# A nanobody against a nuclease A inhibitor-like protein

The starting design is a 118-residue nanobody that finds no well-defined position on its target, a bacterial nuclease A inhibitor-like protein. All structures and binding effects here are computed, not measured.

Target: MNGIDQLKKSSEGLLWISEANYPFEIFTWDNTDILTSALVLKRAGYPPDTPIEVQTLDQFFAPATTEEDWHNEAEKAQVKQYQALEQTLSDCLTDIQVYRLGSTTIDIYIAGKTAEGTVAGLSTKVVET

Starting nanobody: QVQLVETGGGLVQPGGSLKLSCAASGSTFSIYVMGWYRQAPGKQRELVATMNIEGGINSEDSVKGRFTISRDNAKNTVYLQMNSLKPEDTAVYYCNAVLEFFSRERYWGQGTQVTVSS

The two are predicted to dock like this:
């Protein structure tokens, strides 16, 4: 099973939770360019002067992957699903960075390199009004 | 973005009561798990009580039966009714808002001082 198939299976049915919830989408970019903020903006179809922030995979996932004493059993099961997704991303991609494009309705690109050297990963949206 | 403002703190004698309020603005209030935390001098901030978006309540054992969390989504306000106050309840009380089960404590108020002394 290739890494992209594993990402699809692992992310299917999950939402990133913010002021509005969005599913994950797979992306693959057919080049070997160096992964940079500029590349992400270009591939996402954004002007080069669009606000962009970068964070680590761990920083992005921490809210979803940390179990708390006040979680019930269903919520603990959800945490395990997001832990598995983060692990799948780490297993399938190298040099992962999370790119946050824009403001208010923020496009998220969780991007890294496949074994073949292609930039790929997951995208979603975050709403922060 | 959620902005949180606590009110209702003050000085009270042991056995007394206070009602804290936390007014929220900026975002849809009903999607947040609301909570009260407290921090006494020299101690770490600790959970007092939370209420999830479905109304489920979790409270620390030391305050059960004495403190009651409630919320009014129409007024974007969460409350903490504190009864039978003890000197060990002296702390700065903070309101907190987080999204669903996500654990990161995302939004905090500035806090309100509660002092219980004779």
């Amino acid at each position: 099973m290739n890494g992209i198939d594993q990402l699809k299976k692992s992310s299917e049915g999950l939402l990133w939770i913010s002021e509005a919830n969005y599913p994950f989408e797979i992306f693959t970019w057919d080049n070997t360019d160096i992964l940079t903020s500029a590349l992400v903006l270009k591939r996402a179809g954004y002007p080069p002067d669009t606000p962009i922030e970068v964070q680590t995979l761990d920083q992005f996932f921490a809210p979803a992957t940390t179990e708390e004493d006040w979680h019930n059993e269903a919520e603990k099961a959800q945490v395990k699903q997001y832990q598995a997704l983060e692990q799948t991303l780490s297993d399938c991609l190298t040099d992962i960075q999370v790119y946050r494009l824009g403001s208010t309705t923020i496009d998220i690109y969780i991007a890294g390199k496949t074994a073949e050297g292609t930039v790929a990963g997951l995208s979603t949206k975050v709403v922060e009004t | 973005q959620v902005q949180l403002v606590e009110t209702g703190g003050g000085l009270v004698q042991p056995g007394g009561s206070l009602k804290l309020s936390c007014a929220a603005s900026g975002s849809t209030f009903s999607i947040y798990v609301m909570g009260w935390y407290r921090q006494a001098p020299g101690k770490q901030r600790e959970l007092v009580a939370t209420m999830n978006i479905e109304g489920g309540i979790n409270s620390e054992d030391s305050v059960k039966g004495r403190f009651t969390i409630s919320r009014d989504n129409a007024k974007n306000t969460v409350y903490l009714q504190m009864n039978s106050l003890k000197p060990e309840d002296t702390a700065v009380y903070y309101c907190n808002a987080v999204l669903e089960f996500f654990s990161r404590e995302r939004y905090w108020g500035q806090g309100t001082q509660v002092t219980v002394s004779s």

Numbering runs sequentially along each chain, not by an antibody scheme. Every replacement is in the nanobody, and each mutant is built on and compared with the incumbent, the best design so far.

## The middle of CDR3

F101H puts a smaller, more polar ring in CDR3, where the phenylalanine has no reliable contacts to assign. Predicted binding strength seems lower than for the incumbent. The mutant also lacks a settled pose, so contacts cannot explain the drop.

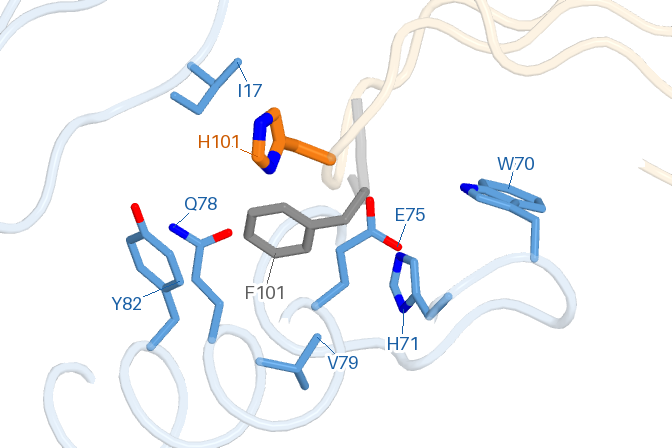
F101H near the target's I17, W70 and Y82, with the old side chain gray, the new one orange and target residues blue. Throughout, dashed lines are the polar contacts of just the one model drawn; some don't hold up in repeat predictions, and the text doesn't count them.

F102M swaps the neighbouring ring, whose partners are equally uncertain, for a flexible chain. Think of it as a predicted downgrade to binding. The pose stays unresolved, and the starting design remains the incumbent.

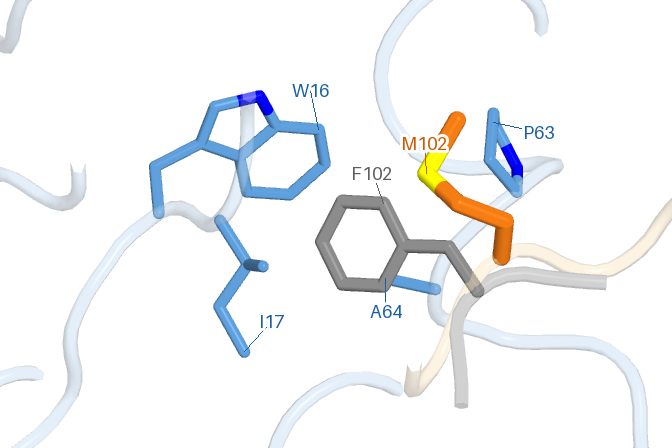
F102M with the target's W16, I17, P63 and A64.

## CDR2 and the flanks of CDR3

I53T+E100D makes a CDR2 residue more polar and shortens a CDR3 acid, neither with known contacts. Modelled binding gets far better, and both replacements are carried forward. A defined pose emerges, with D100 against the target's I17 and T53 making no lasting contact. The shorter acid may seat CDR3 more easily, but the two effects cannot be separated.

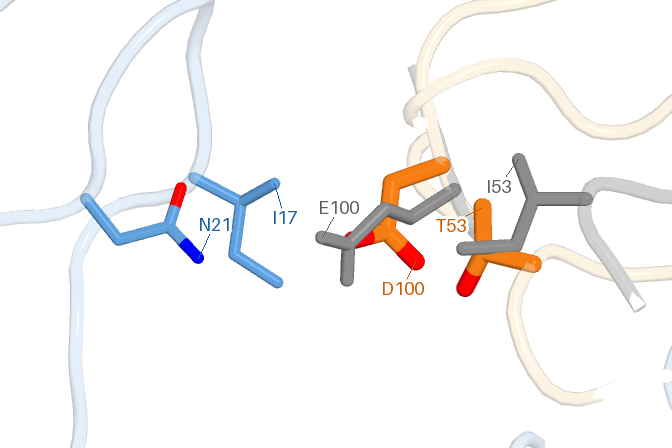
I53T+E100D with the target's I17 and N21.

N58R+R104K alters two hydrogen bonds to the target's backbone, from N58 in CDR2 to D69 and from R104 in CDR3 to I17. The model suggests that this leaves affinity far lower, with no dependable pose. Both replacements change the reach and geometry of the donor, and either could be responsible.

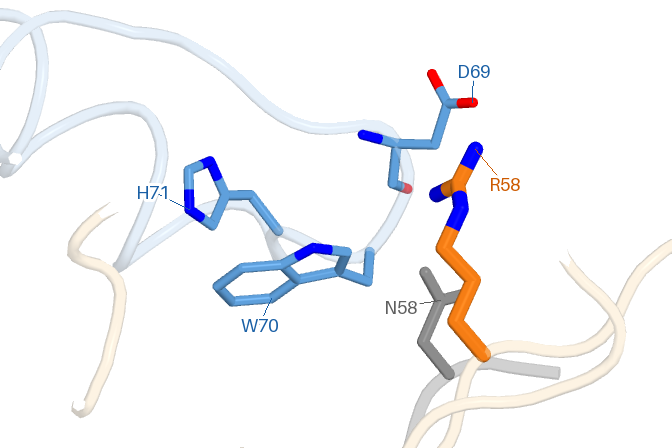
N58R with the target's D69, W70 and H71.

N58A removes just the amide that bonds to the backbone of the target's D69. Predicted recognition is poorer. Alanine keeps no steady hold on the target, which suggests that a hydrogen-bonding side chain is useful here.

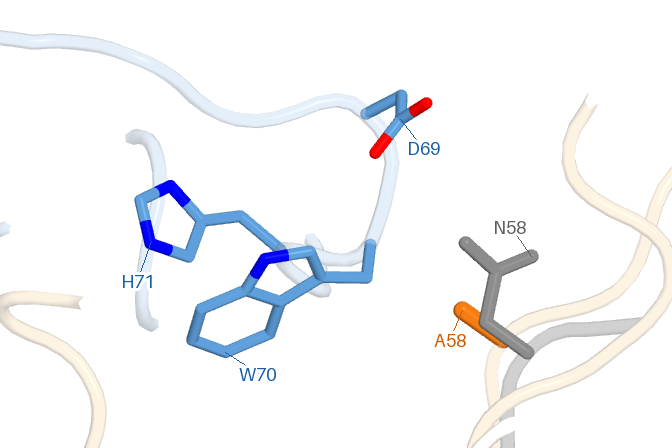
N58A with the target's D69, W70 and H71.

T50S+S103M trims T50 in CDR2, which rests on the target's W70, and enlarges S103 in CDR3. That serine lies against the target's P63, T66 and E68, hydrogen-bonding to E68 and, backbone to backbone, to P63. Computed binding strength seems far below the incumbent's, and the pose becomes uncertain. Serine may cover the tryptophan less well, or methionine may crowd a snug site.

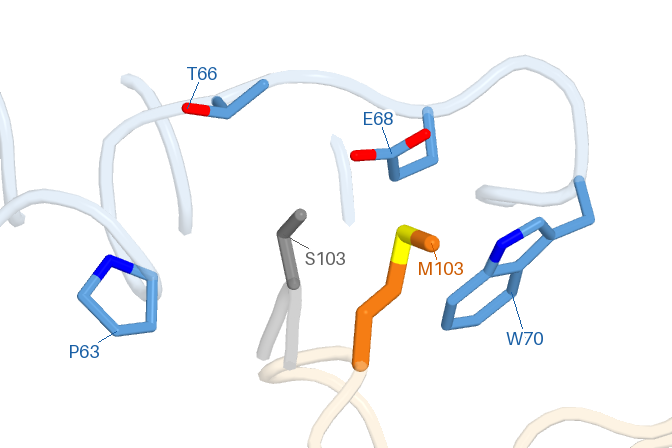
S103M with the target's P63, T66, E68 and W70.

## The phenylalanine pair

F101H+F102N makes both CDR3 rings polar. In the incumbent, F101 contacts the target's I17, W70, H71, E75, Q78, V79 and Y82, and its backbone hydrogen-bonds to H71. F102 lies against the target's W16, I17, P63, A64 and Y82. Think of this pair as a large predicted downgrade.

H101 shifts onto the target's W16, I17, A64 and Y82 and bonds to the I17 backbone, while N102 only grazes the surface. The nanobody's D100, S103 and R104 also lose contacts. Polar groups probably compensate poorly for the hydrophobic burial of the original rings.

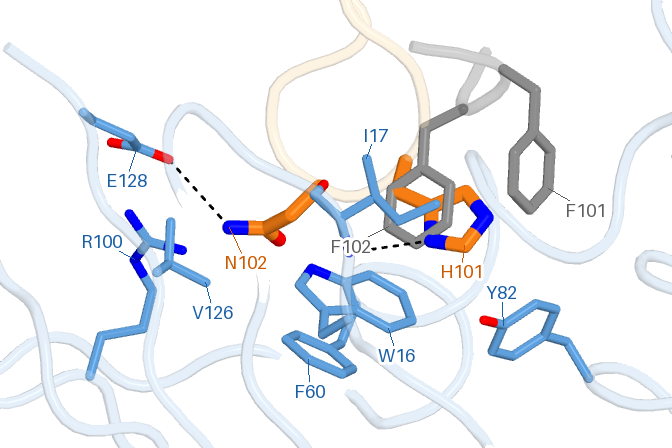
F101H+F102N, with the old binder laid onto the new pose, near the target's W16, I17, F60 and Y82.

F101Y+F102M adds a hydroxyl to the ring beside the target's W70 and V79, and replaces the ring beside its W16 with methionine. Modelled binding gets far worse, and no clear pose survives. A buried hydroxyl needs room and a partner, which may be lacking, though F102M was already unfavorable in the starting design.

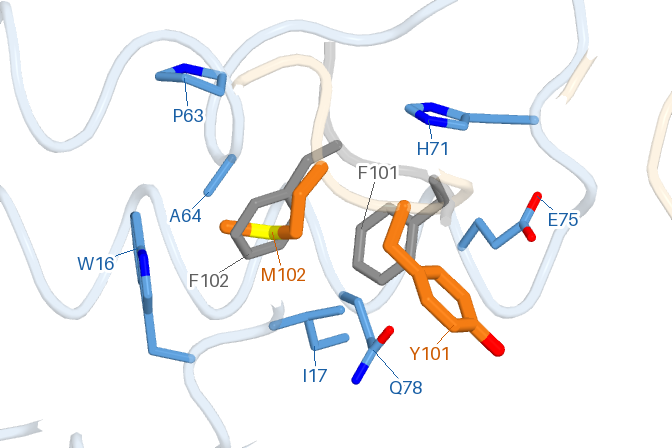
F101Y+F102M with the target's W16, I17, P63, H71 and E75.

F102P changes only the residue spanning the target's W16, I17, P63, A64 and Y82. The model suggests much lower affinity and cannot place the nanobody reliably. Proline offers little of the ring's surface and restricts the backbone, so both packing and loop shape may suffer.

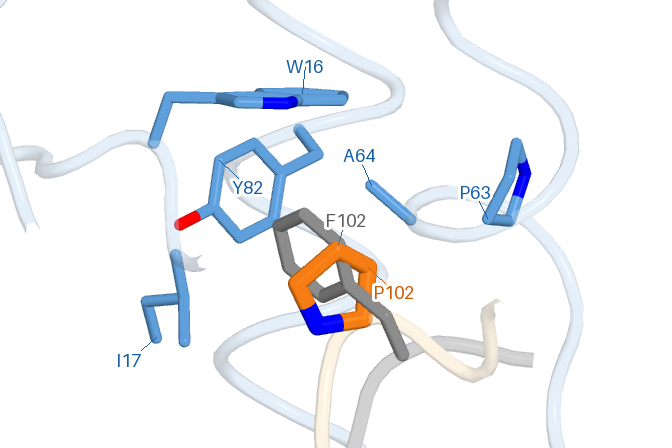
F102P with the target's W16, I17, P63, A64 and Y82.

F101W+F102I keeps both positions hydrophobic, enlarging the ring by the target's V79 and putting a branched chain by its W16. Predicted recognition is far poorer, with no settled pose. Hydrophobicity alone appears insufficient, and shape probably matters at one or both sites.

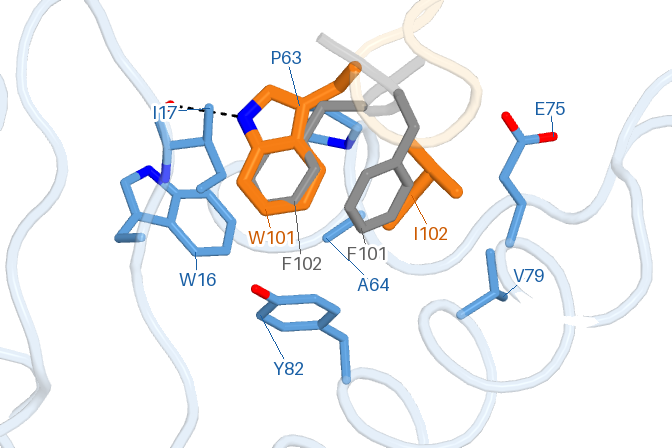
F101W+F102I with the target's W16, I17, E75, V79 and Y82.

F102M+S103G removes the ring on the target's W16 and the serine side chain bonded to its E68. Expected binding strength seems far lower than for the incumbent, and the pose is again undefined. The lost ring is a plausible cause, since every replacement of F102 so far accompanies a decline, but glycine's share is unknown.

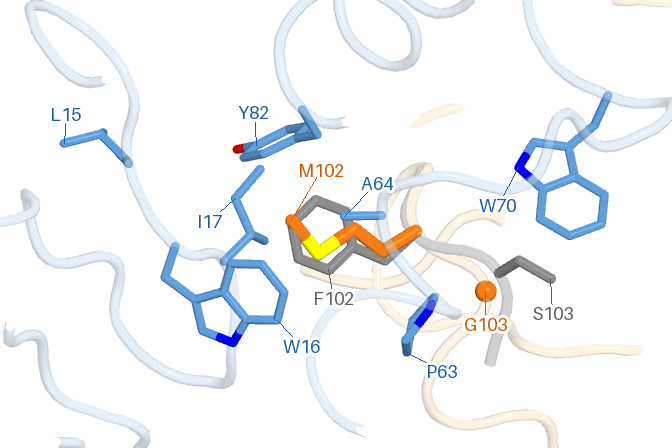
F102M+S103G with the target's W16, I17, P63, A64 and W70.

## CDR1 and the surrounding contacts

N52Q+L99Y lengthens the CDR2 amide that hydrogen-bonds to the target's E75 and enlarges the CDR3 leucine touching its S18 and E19. Think of it as a steep predicted downgrade. With no trustworthy pose, a misplaced amide and an oversized ring are both possible explanations.

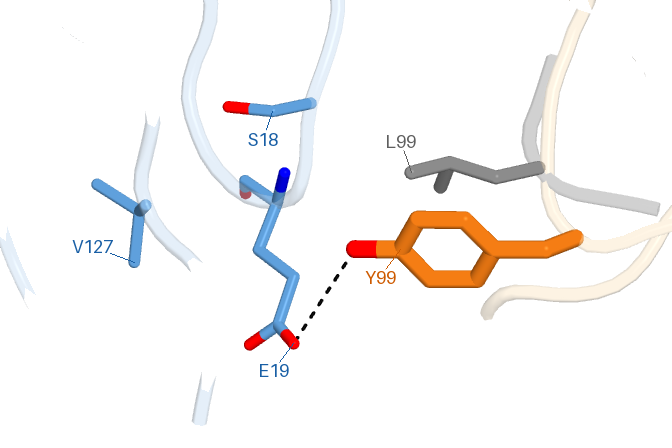
L99Y with the target's S18, E19 and V127.

I31V+N58Y shortens a CDR1 residue resting on the target's E19 and puts a ring in place of the amide bonded to its D69 backbone. Modelled binding gets worse. V31 makes no steady contact, while Y58 leans on the target's W70 without the hydrogen bond, and the nanobody's R106 leaves W70. The new packing apparently does not repay these losses.

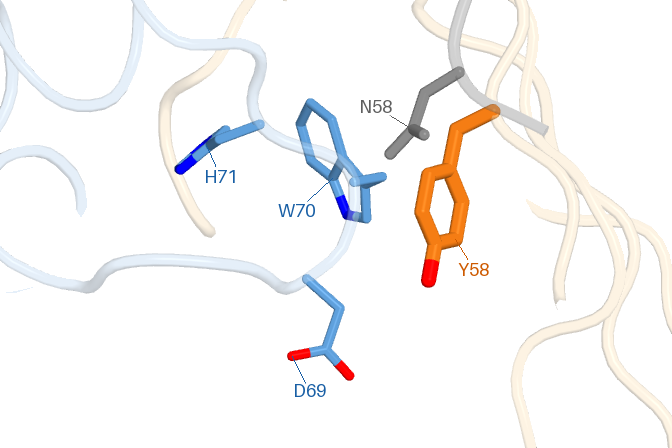
N58Y with the target's D69, W70 and H71.

F29S replaces a CDR1 ring that has no persistent contact with the target. The model suggests higher affinity than before, and this mutant becomes the incumbent. S29 makes no steady contact either, but the nanobody's Y32 now lies against the target's W70 and E75 and hydrogen-bonds to E75.

Meanwhile I31 leaves the target's E19, L99 leaves its S18, and F101 loses the backbone bond to its H71. The benefit is probably indirect, with the smaller side chain letting CDR1 settle differently.

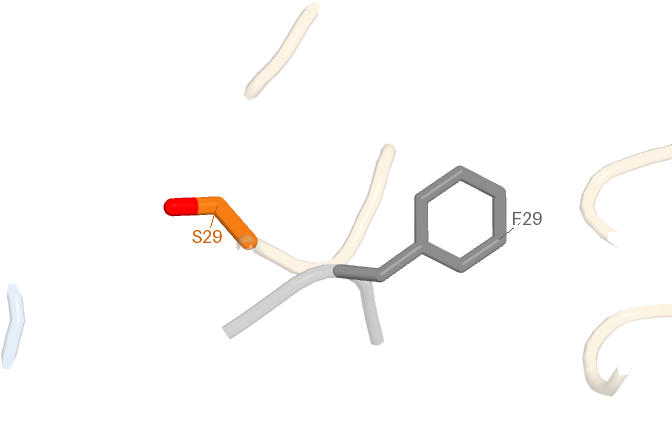
F29S, with no target residue close enough to be drawn.

Y32L+F101T removes two rings that touch the target's W70 and E75, with F101 also reaching its I17, H71, Q78 and V79. Predicted recognition is far poorer, and the pose loses definition. Leucine cannot supply the tyrosine's hydrogen bond, and threonine is probably too small for the phenylalanine's site, so either may account for the fall.

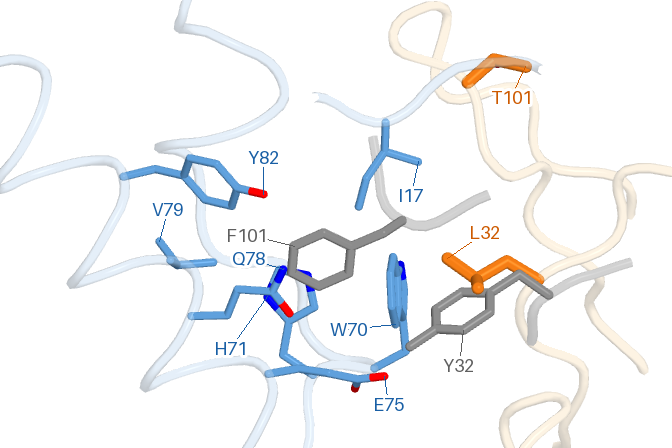
Y32L+F101T, laid onto the earlier design's pose, with the target's I17, W70, E75 and V79.

N58T+S103G alters CDR2 and CDR3 together. In this incumbent, N58 bonds to the backbone of the target's D69 and H71 and touches W70, H71 and N72, while S103 no longer has a steady contact. Predicted binding strength seems higher, and both replacements are kept.

T58 bonds to the backbone of the target's W70 and N72 and packs against W70, which G103 just brushes. The nanobody's L47 gains contact with the target's D69, R104 bonds to its I17 backbone, and F101 leaves its H71. Threonine may suit the loop by offering both a hydroxyl and a methyl, while glycine may relax CDR3, but neither can be credited alone.

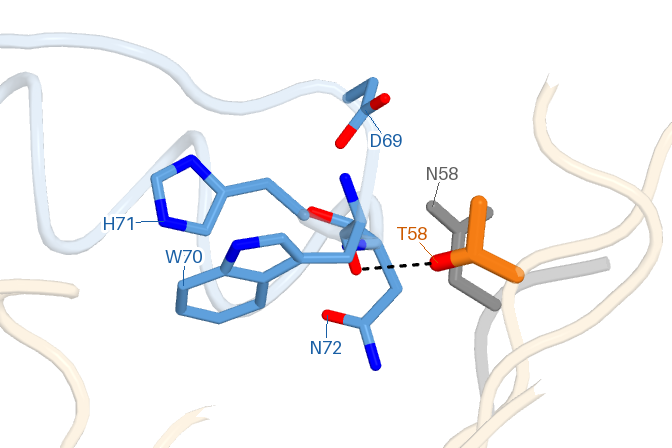
N58T with the target's D69, W70, H71 and N72.

## What the target wants

The best design overall carries F29S+I53T+N58T+E100D+S103G. It has a confidently modelled interface and is predicted to bind far better than the start.

Best design: QVQLVETGGGLVQPGGSLKLSCAASGSTSSIYVMGWYRQAPGKQRELVATMNTEGGITSEDSVKGRFTISRDNAKNTVYLQMNSLKPEDTAVYYCNAVLDFFGRERYWGQGTQVTVSS

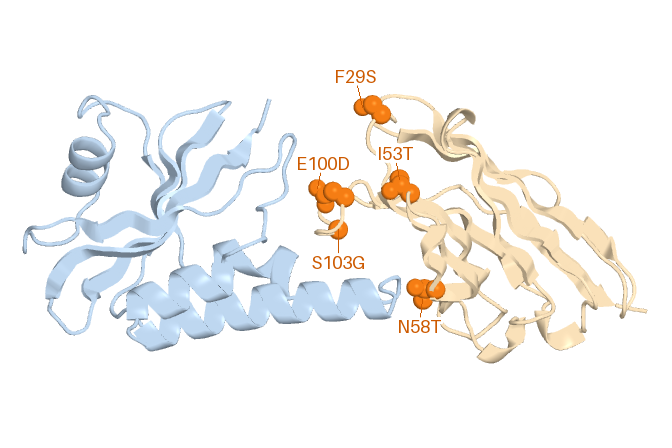
The whole final complex, with the target pale blue, the nanobody pale orange and side chains that differ from the start as orange spheres.

The predictions favor phenylalanine at both nanobody positions 101 and 102. Together they cover a largely hydrophobic surface formed by the target's W16, I17, P63, A64, W70, V79 and Y82. They also favor enclosing the target's W70, which is further contacted by the nanobody's Y32, V33, L47, T50, T58 and V98.

Polar contacts surround this core. The nanobody's Y32 and N52 hydrogen-bond to the target's E75, and its Y37 and R106 meet D69 through a hydrogen bond and a salt bridge. The nanobody's D100 rests on the target's I17, whose backbone bonds to R104. Position 58 appears to need a compact polar side chain that can reach the backbone of the target's W70 loop, and serine is preferred to phenylalanine at 29.

The predictions disfavor replacing either central phenylalanine, even with another hydrophobic residue, and stripping the hydrogen-bonding group from position 58. Mutants with long or bulky replacements at 52, 58, 99 or 103 also fare worse, although those changes appear only in pairs.